Variants of a minibinder against a bacterial BMC domain-containing protein

Target, a BMC domain-containing protein from Bacteria: MYQAVGVIELKSIAKGIEATDAALKSAGISLVSAHPACPGKFEMILTGAIADVAAAVEHVKSRFDQKLIDSSVMGRIDEQVVVALFGTNAPKKEGSLGIIETFSAASVIKAADIAVKTAKVSIYELRVSRGMGGKGVVLLTGDVGDVTAAVEAGAQYAKDQGLFGQSAVIPAPHAELWEQI

Starting minibinder: STEEEDEKLFMKYYKNFGELNFEQAIEFVKLSAKKFGTNLDFFDFSYEEDVKQLAQAYKNLEEKKQ

Co-folded model of the target and the binder:
């Protein structure tokens, strides 16, 4: 089942925490994450039905507009991406490794969604905004052909949005690399 | 100018919400997002049921201001 994802960024940690509480009380949504992103910035990620996510985003906008940096709504996000955003995926350290790096949480989430819909890959890790200066990265595993196709599709999407950072495909990662990522 | 034109079209669609076809619903959603400052660059408008859900959410939000 697909879910909507909302991403909200505020320029105040205190108001960001308050806004997160307000969002959760305003609609039947789930909180994926809420944390400081950069000095003085706060990011929250919400999931649920499109209408509920949209209502929560607009509620935050209406009450916290003076501190709002950006807000976005994405529909039809694959369950594997949502699970990875919660950090509850159980990846295996095997196969080829694909990497897509982008300049926003929203773009990496969408790039990951496109990647997993393009080929038979698993998300090893989906990291948004934590200590990355607003960047995001998704790591994908699978057979080299699938990983290559998935990385190409996700990276092209990010390029079309003007938010592509870099990408890589590593066909047989060294065992010590797996231990460190 | 452009903001005034956008508000006029928004109100036209809002007042005639029940009669919007798929293309008009997309326009209403985009006007609503612009009005409220929500980024929809990553939203997939290819699915009429998704667009209708989002349009209804924005319709409901505007009604609460009344």
């Amino acid at each position: 089942m697909y879910q909507a994802v909302g991403v909200i960024e505020l320029k105040s940690i205190a108001k960001g925490i308050e806004a997160t509480d307000a969002a959760l009380k305003s609609a039947g949504i789930s909180l994926v994450s809420a944390h400081p992103a950069c000095p003085g910035k706060f990011e929250m990620i919400l999931t649920g039905a499109i209408a509920d996510v949209a209502a929560a985003v607009e509620h935050v906008k209406s009450r916290f507009d003076q501190k709002l940096i950006d807000s976005s709504v994405m529909g039809r996000i694959d369950e594997q991406v949502v699970v990875a955003l919660f950090g509850t995926n159980a990846p295996k350290k095997e196969g080829s490794l694909g990497i897509i790096e982008t300049f926003s949480a929203a773009s990496v989430i969408k790039a990951a969604d496109i990647a997993v819909k393009t080929a038979k890959v698993s998300i090893y890790e989906l990291r948004v905004s934590r200590g990355m200066g607003g960047k995001g990265v998704v790591l994908l595993t699978g057979d080299v052909g699938d990983v290559t196709a998935a990385v190409e599709a996700g990276a092209q999407y990010a390029k079309d949005q003007g938010l592509f950072g870099q990408s890589a495909v590593i066909p047989a990662p060294h065992a010590e690399l797996w231990e460190q990522i | 100018s452009t903001e005034e034109e956008d508000e006029k079209l928004f109100m036209k669609y809002y007042k005639n919400f029940g009669e919007l076809n798929f293309e008009q619903a997309i326009e209403f959603v985009k006007l609503s997002a612009k009005k409220f400052g929500t980024n929809l660059d990553f939203f997939d408008f290819s699915y009429e049921e998704d667009v209708k859900q989002l349009a209804q959410a924005y319709k409901n939000l505007e009604e609460k201001k009344q």

No measurements entered this work; all structures and effects on binding were predicted.

(1) The first mutant carried F42E, in a binder loop. The starting design could not be placed reliably on the target, so the contacts of F42 were unknown. The change was predicted to hurt binding. The mutant's placement was also uncertain, leaving no contacts to explain the cost of trading a ring for a charge.

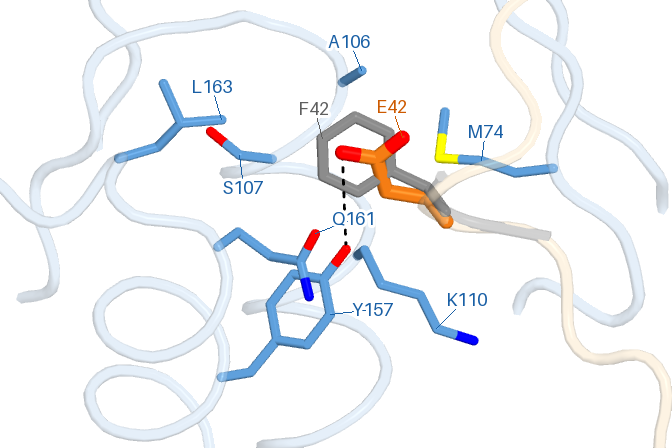
F42E with target M74, A106, S107, K110, Y157, Q161 and L163; close-ups show the old side chain in gray, the new one in orange and target residues in blue. Only one of the repeated predictions is pictured each time, with dashes for its possible hydrogen bonds; the description keeps to bonds found in a majority of the models.

(2) F42Y added a hydroxyl to the same binder ring. In terms of predicted binding, it made the binder inferior to the starting design. No dependable complex emerged to show why.

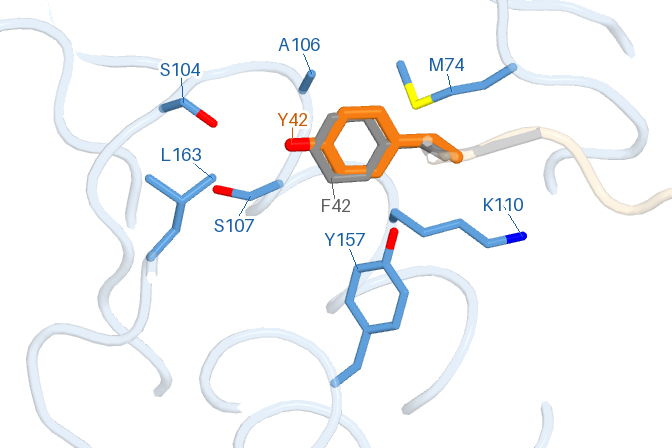
F42Y with target residues including M74, S104, A106 and Y157.

(3) A57W replaced a methyl group in binder helix 3, whose partners were likewise unknown, with a bulky indole. The swap was expected to weaken binding. Crowding was a possible cause, but the model was too uncertain to confirm it.

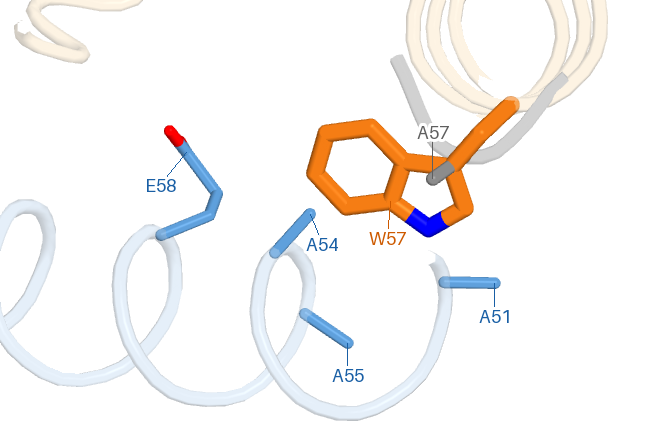
A57W with target A51, A54, A55 and E58.

(4) F42I put a branched aliphatic side chain in place of the binder's loop phenylalanine. The change hurt computed binding, and the binding mode remained unresolved. With glutamate, tyrosine and isoleucine all falling short, the position appeared to prefer a wholly nonpolar aromatic ring.

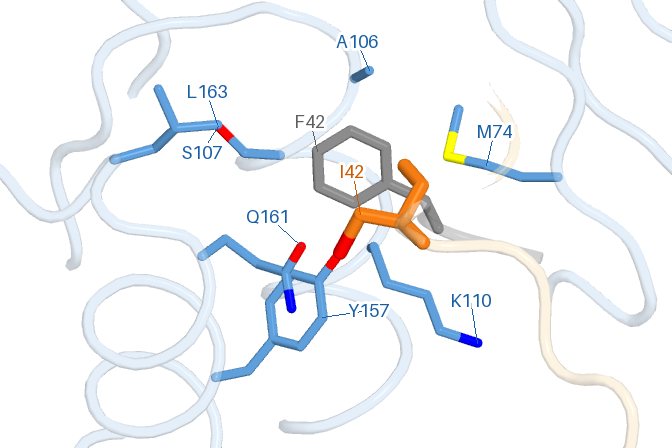
F42I with target residues including M74, K110, Y157 and L163.

(5) Q53E turned an amide in binder helix 3, with no assignable contacts, into a carboxylate. In terms of predicted binding, it made the binder far superior to the starting design, and it was carried forward. The complex was now well defined, with binder E53 resting against target I50 and A51 and hydrogen bonding to their backbone. A negative charge probably suited this spot because backbone NH groups are exposed where a helix begins.

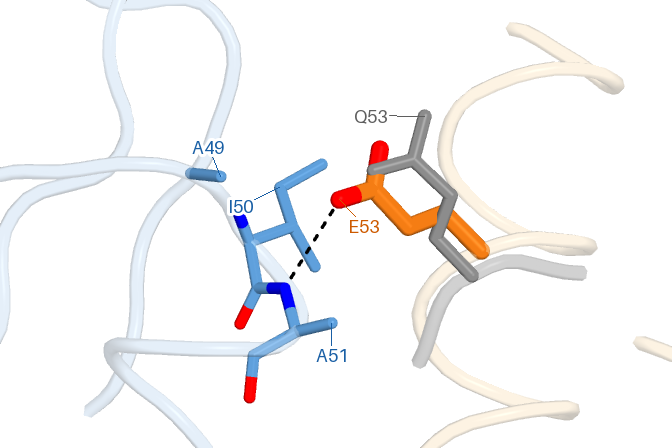
Q53E with target A49, I50 and A51.

(6) D44K and Y47R were made together in the binder loop, where D44 had grazed target K110 and Y47 had lain against target R76. The pair was expected to weaken binding greatly relative to the Q53E design. The binder no longer had a reliable placement. Each new positive charge may have been repelled by its basic target neighbor, although their effects could not be separated.

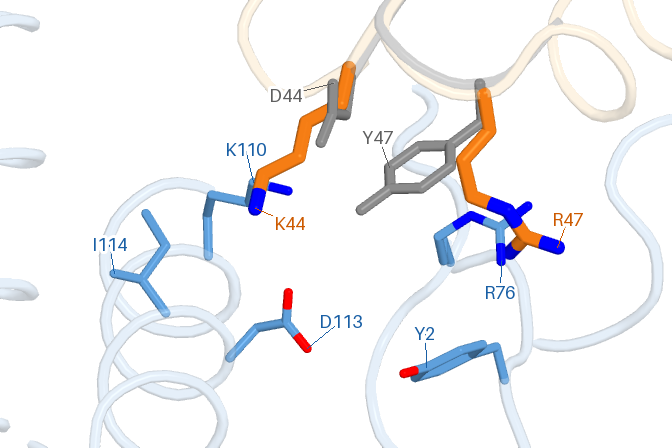
D44K and Y47R laid onto the earlier design's pose, with target Y2, R76, K110, D113 and I114.

(7) Y47D substituted a short acid for the binder ring that lay against target R76. The change was predicted to hurt binding severely, and no trustworthy complex remained. Since even a complementary charge could not replace it, the tyrosine's broad face was probably what suited the arginine.

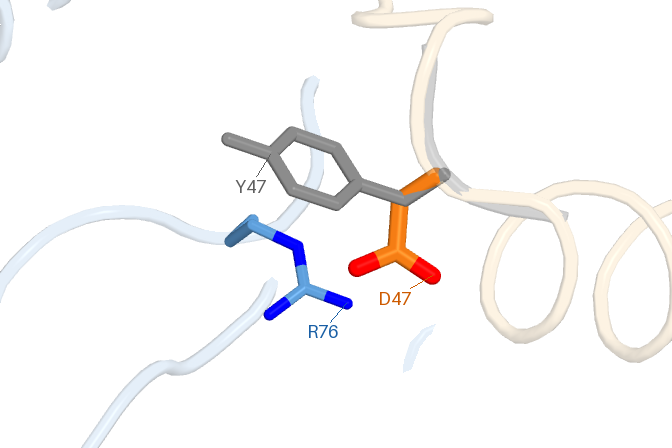
Y47D superimposed on the earlier design's pose, with target R76.

(8) F43Q altered a binder loop residue that had nestled against target I50, M74 and G75. In modelled binding, the mutant was far inferior to the best design so far. Its position on the target became uncertain, presumably because a polar amide was a poor cover for this hydrophobic patch.

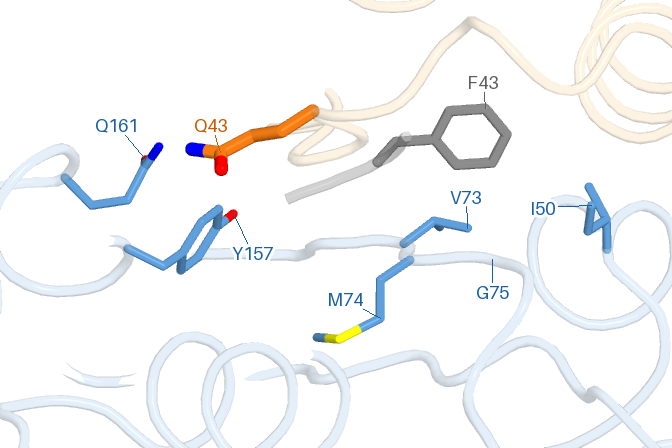
F43Q laid onto the earlier design's pose, with target residues including I50, V73, M74 and G75.

(9) L61K placed a positive charge in binder helix 3, where the leucine had leaned on target E58. The swap was expected to weaken binding. The lysine still touched E58 but formed no salt bridge. Elsewhere, binder T38 and N39 gained hydrogen bonds to target E58 and S72, respectively, and binder Y58 reached target E58. These gains did not explain the decline, which may have reflected the loss of a compact hydrophobic side chain.

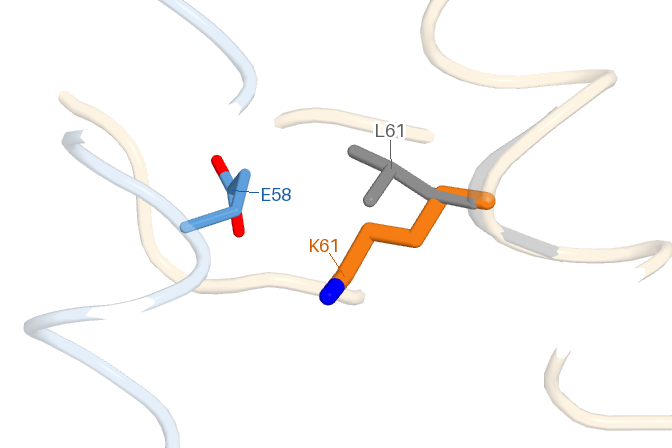
L61K with target E58.

(10) T38E and F43Y were combined in the binder loop. T38 had contacted target V73, and F43 had covered target I50, M74 and G75. The double change badly hurt predicted binding, and the interface could no longer be assigned. An acid near target E58 or a hydroxyl on the hydrophobic patch could have been responsible; neither swap was tested alone.

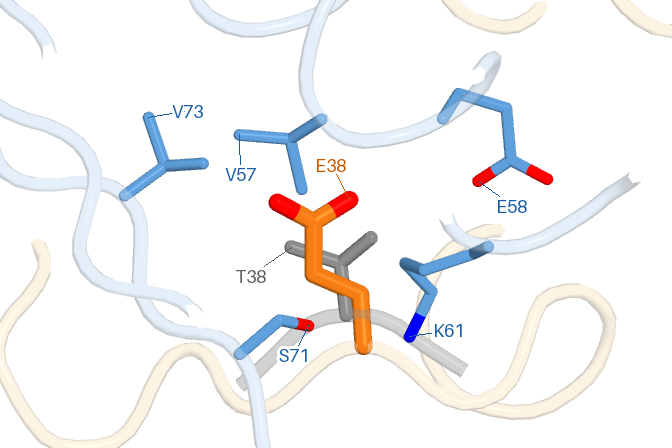
T38E with target V57, E58, K61, S71 and V73.

(11) F36W enlarged a ring in binder helix 2 that had rested on target E58. In computed binding, it left the binder inferior to the best design so far. The tryptophan kept that contact, while binder T38 and Y58 gained hydrogen bonds to the same glutamate. The contacts thus offered no clear reason for the result.

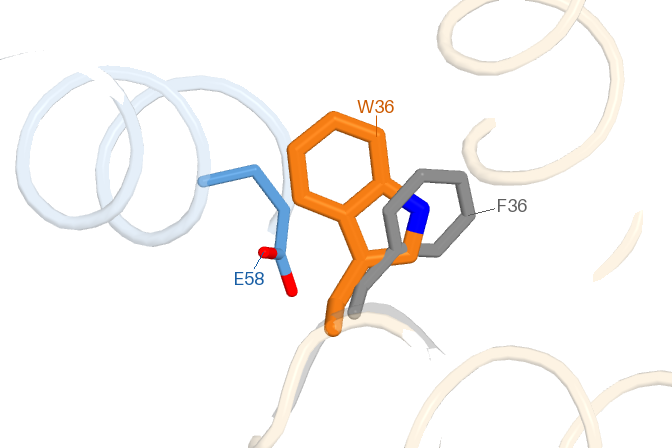
F36W with target E58.

(12) D44Y replaced the binder aspartate that only brushed target K110. The swap was predicted to weaken binding sharply, and the mutant found no definite position on the target. So light a contact hardly explained so large an effect. The aspartate, also removed in mutant 6, may have shaped the loop or attracted the lysine at a distance.

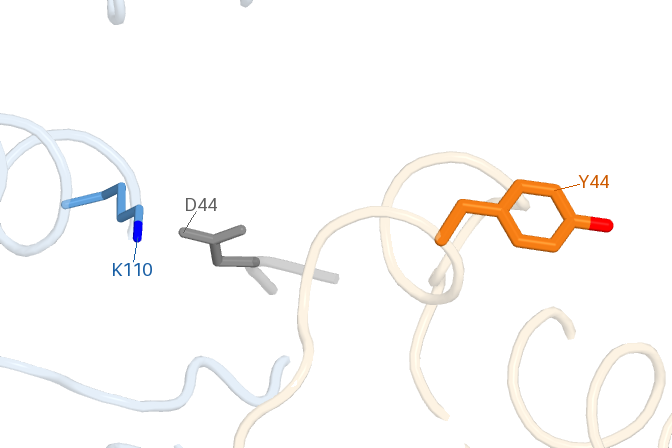
D44Y superimposed on the earlier design's pose, with target K110.

(13) L61I moved the branch point of the binder side chain that leaned on target E58. The change was predicted to help binding greatly, and it joined Q53E in the best design so far. Isoleucine touched the same target residue, so the contacts alone did not account for the gain. Its shape may have fitted the target helix more closely than leucine or the flexible lysine did.

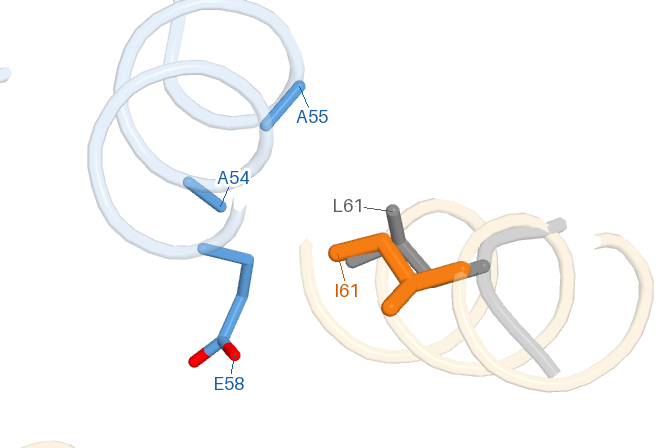
L61I with target A54, A55 and E58.

(14) F42Y was paired with E53D. Binder F42 had occupied a pocket lined by target M74, A106, S107, K110, Y157, Q161 and L163, while binder E53 had hydrogen bonded to the backbone of target I50 and A51. In terms of predicted binding, the pair made the binder far inferior to the best design so far. Y42 stayed in the pocket but lost target L163, and D53 touched only target I50, without the hydrogen bonds. Aspartate was probably too short to reach the backbone, but F42Y had been unfavorable alone in mutant 2, so both may have contributed.

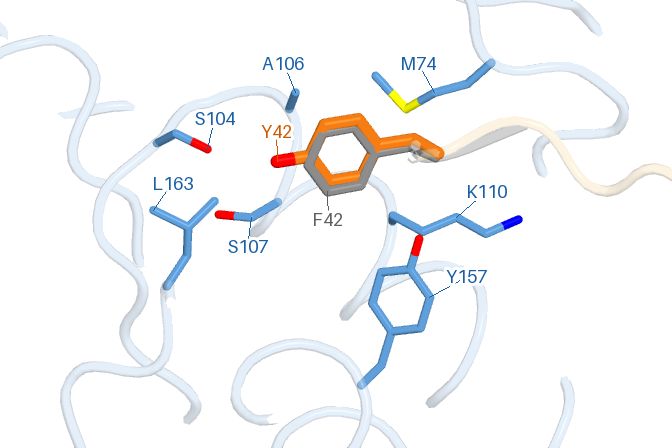
F42Y with target M74, S104, A106, S107, K110, Y157 and L163.

(15) T38S and F43W were introduced together. Binder T38 had by now only skimmed target V57, E58, S71 and V73, and binder F43 still covered target I50, M74 and G75. The pair was expected to strengthen binding, and both swaps were kept. W43 retained the phenylalanine's partners and added target V73, which S38 also contacted. The backbone of binder G37 gained a hydrogen bond to target S71, and binder N39 gained one to target D70. In exchange, binder N39 and D50 lost their packing against target S72 and I50, respectively, and binder E53 no longer bonded to the target backbone. The larger ring may have filled the patch better while serine let the loop settle along the target strand, but neither could be credited alone.

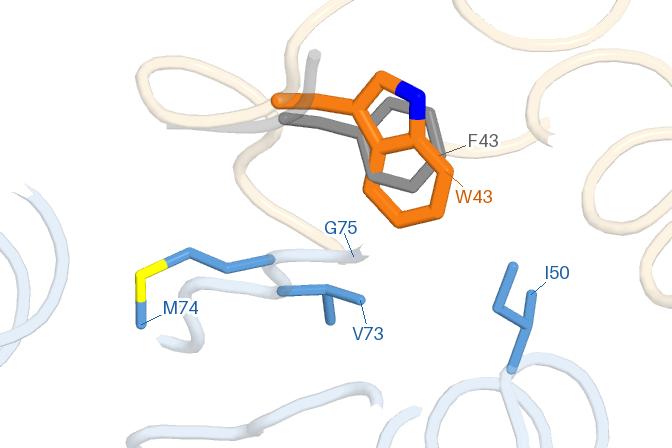
F43W with target I50, V73, M74 and G75.

(16) N39Y in the binder loop was combined with Y58I in helix 3. N39 had hydrogen bonded to target D70 and paired, backbone to backbone, with target S71 and V73; Y58 had sat against target A54. The changes hurt modelled binding severely, leaving no reliable complex. A bulky tyrosine may have disturbed the strand pairing, or isoleucine may have fallen short of the target helix.

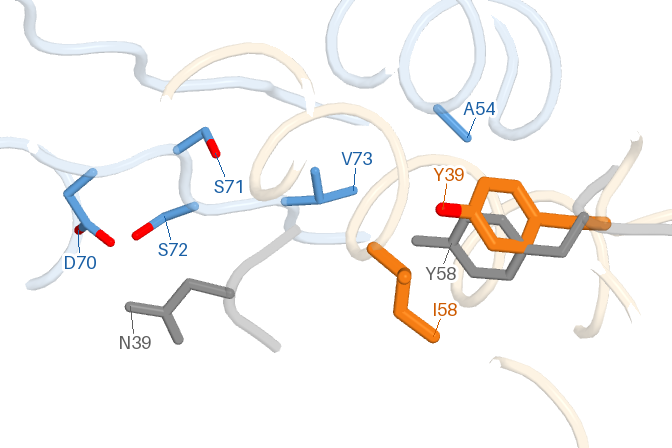
N39Y and Y58I laid onto the earlier design's pose, with target A54, D70, S71, S72 and V73.

(17) I61A and K65R altered two residues of binder helix 3 that had pressed against target E58, with K65 also forming a salt bridge to it. In predicted binding, the mutant was far inferior to the best design so far. Its contacts could not be determined. Because arginine preserved the charge, the shortened side chain at position 61 seemed the likelier cause, though this mutant could not establish that.

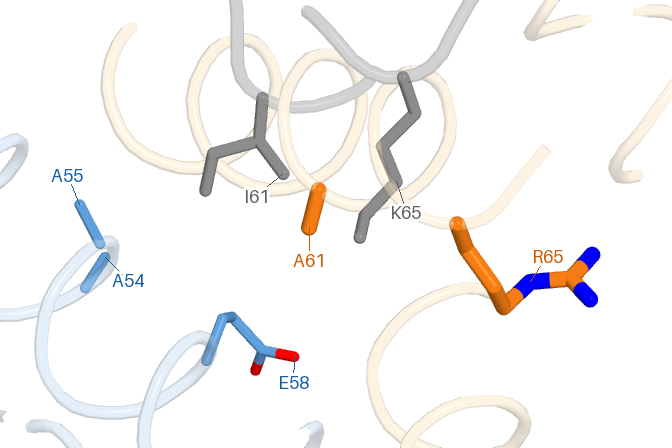
I61A and K65R with target A54, A55 and E58.

(18) I61A alone trimmed the binder side chain that met target E58, leaving K65 intact. The swap was expected to weaken binding greatly, and the binder again lacked a dependable placement. It was therefore sufficient for a large loss without K65R. A methyl group was probably too small to support helix 3 against the target.

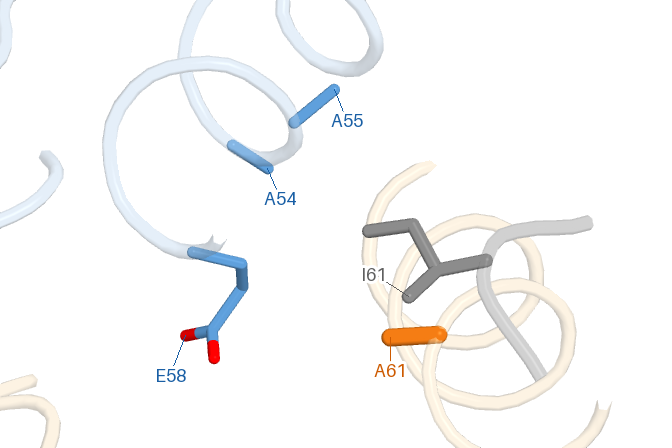
I61A with target A54, A55 and E58.

The best design overall was mutant 15, which carried T38S, F43W, Q53E and L61I. It had a confidently modelled interface and was predicted to bind far better than the starting design.

Final sequence: STEEEDEKLFMKYYKNFGELNFEQAIEFVKLSAKKFGSNLDFWDFSYEEDVKELAQAYKNIEEKKQ

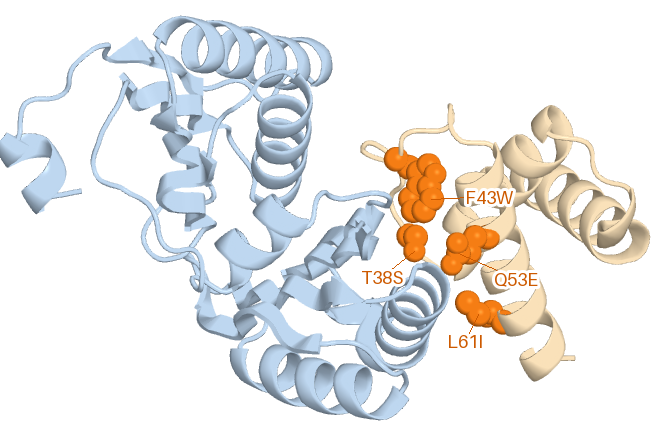
The final complex, with the target in pale blue, the binder in pale orange and side chains that differ from the start as orange spheres.

The predictions favored a binder that laid a loop along the target strand from D70 to M74. In that loop, G37 and N39 supplied hydrogen bonds, with a small serine between them. Binder position 42 did best with phenylalanine in the pocket between target M74, A106 and Y157. Position 43 called for a large, mostly nonpolar ring over target I50 and M74, with tryptophan favored in combination with S38. Binder D44 was worth keeping near target K110, as was Y47 against target R76, which also formed salt bridges with binder E49 and D50.

In binder helix 3, the predictions favored glutamate at 53 beside target I50, although its backbone hydrogen bonds did not persist in the final model. They also preferred alanine to tryptophan at 57, facing target A51, and isoleucine at 61, which met target E58 alongside binder F36 and K65. They disfavored tryptophan at 36, a polar amide at 43, loss of the acid at 44 or the ring at 47, and a charged or very small residue at 61. Charge matching alone was a poor guide: at both target R76 and E58, an uncharged side chain with a good packing surface was predicted to do better than the oppositely charged replacement tried.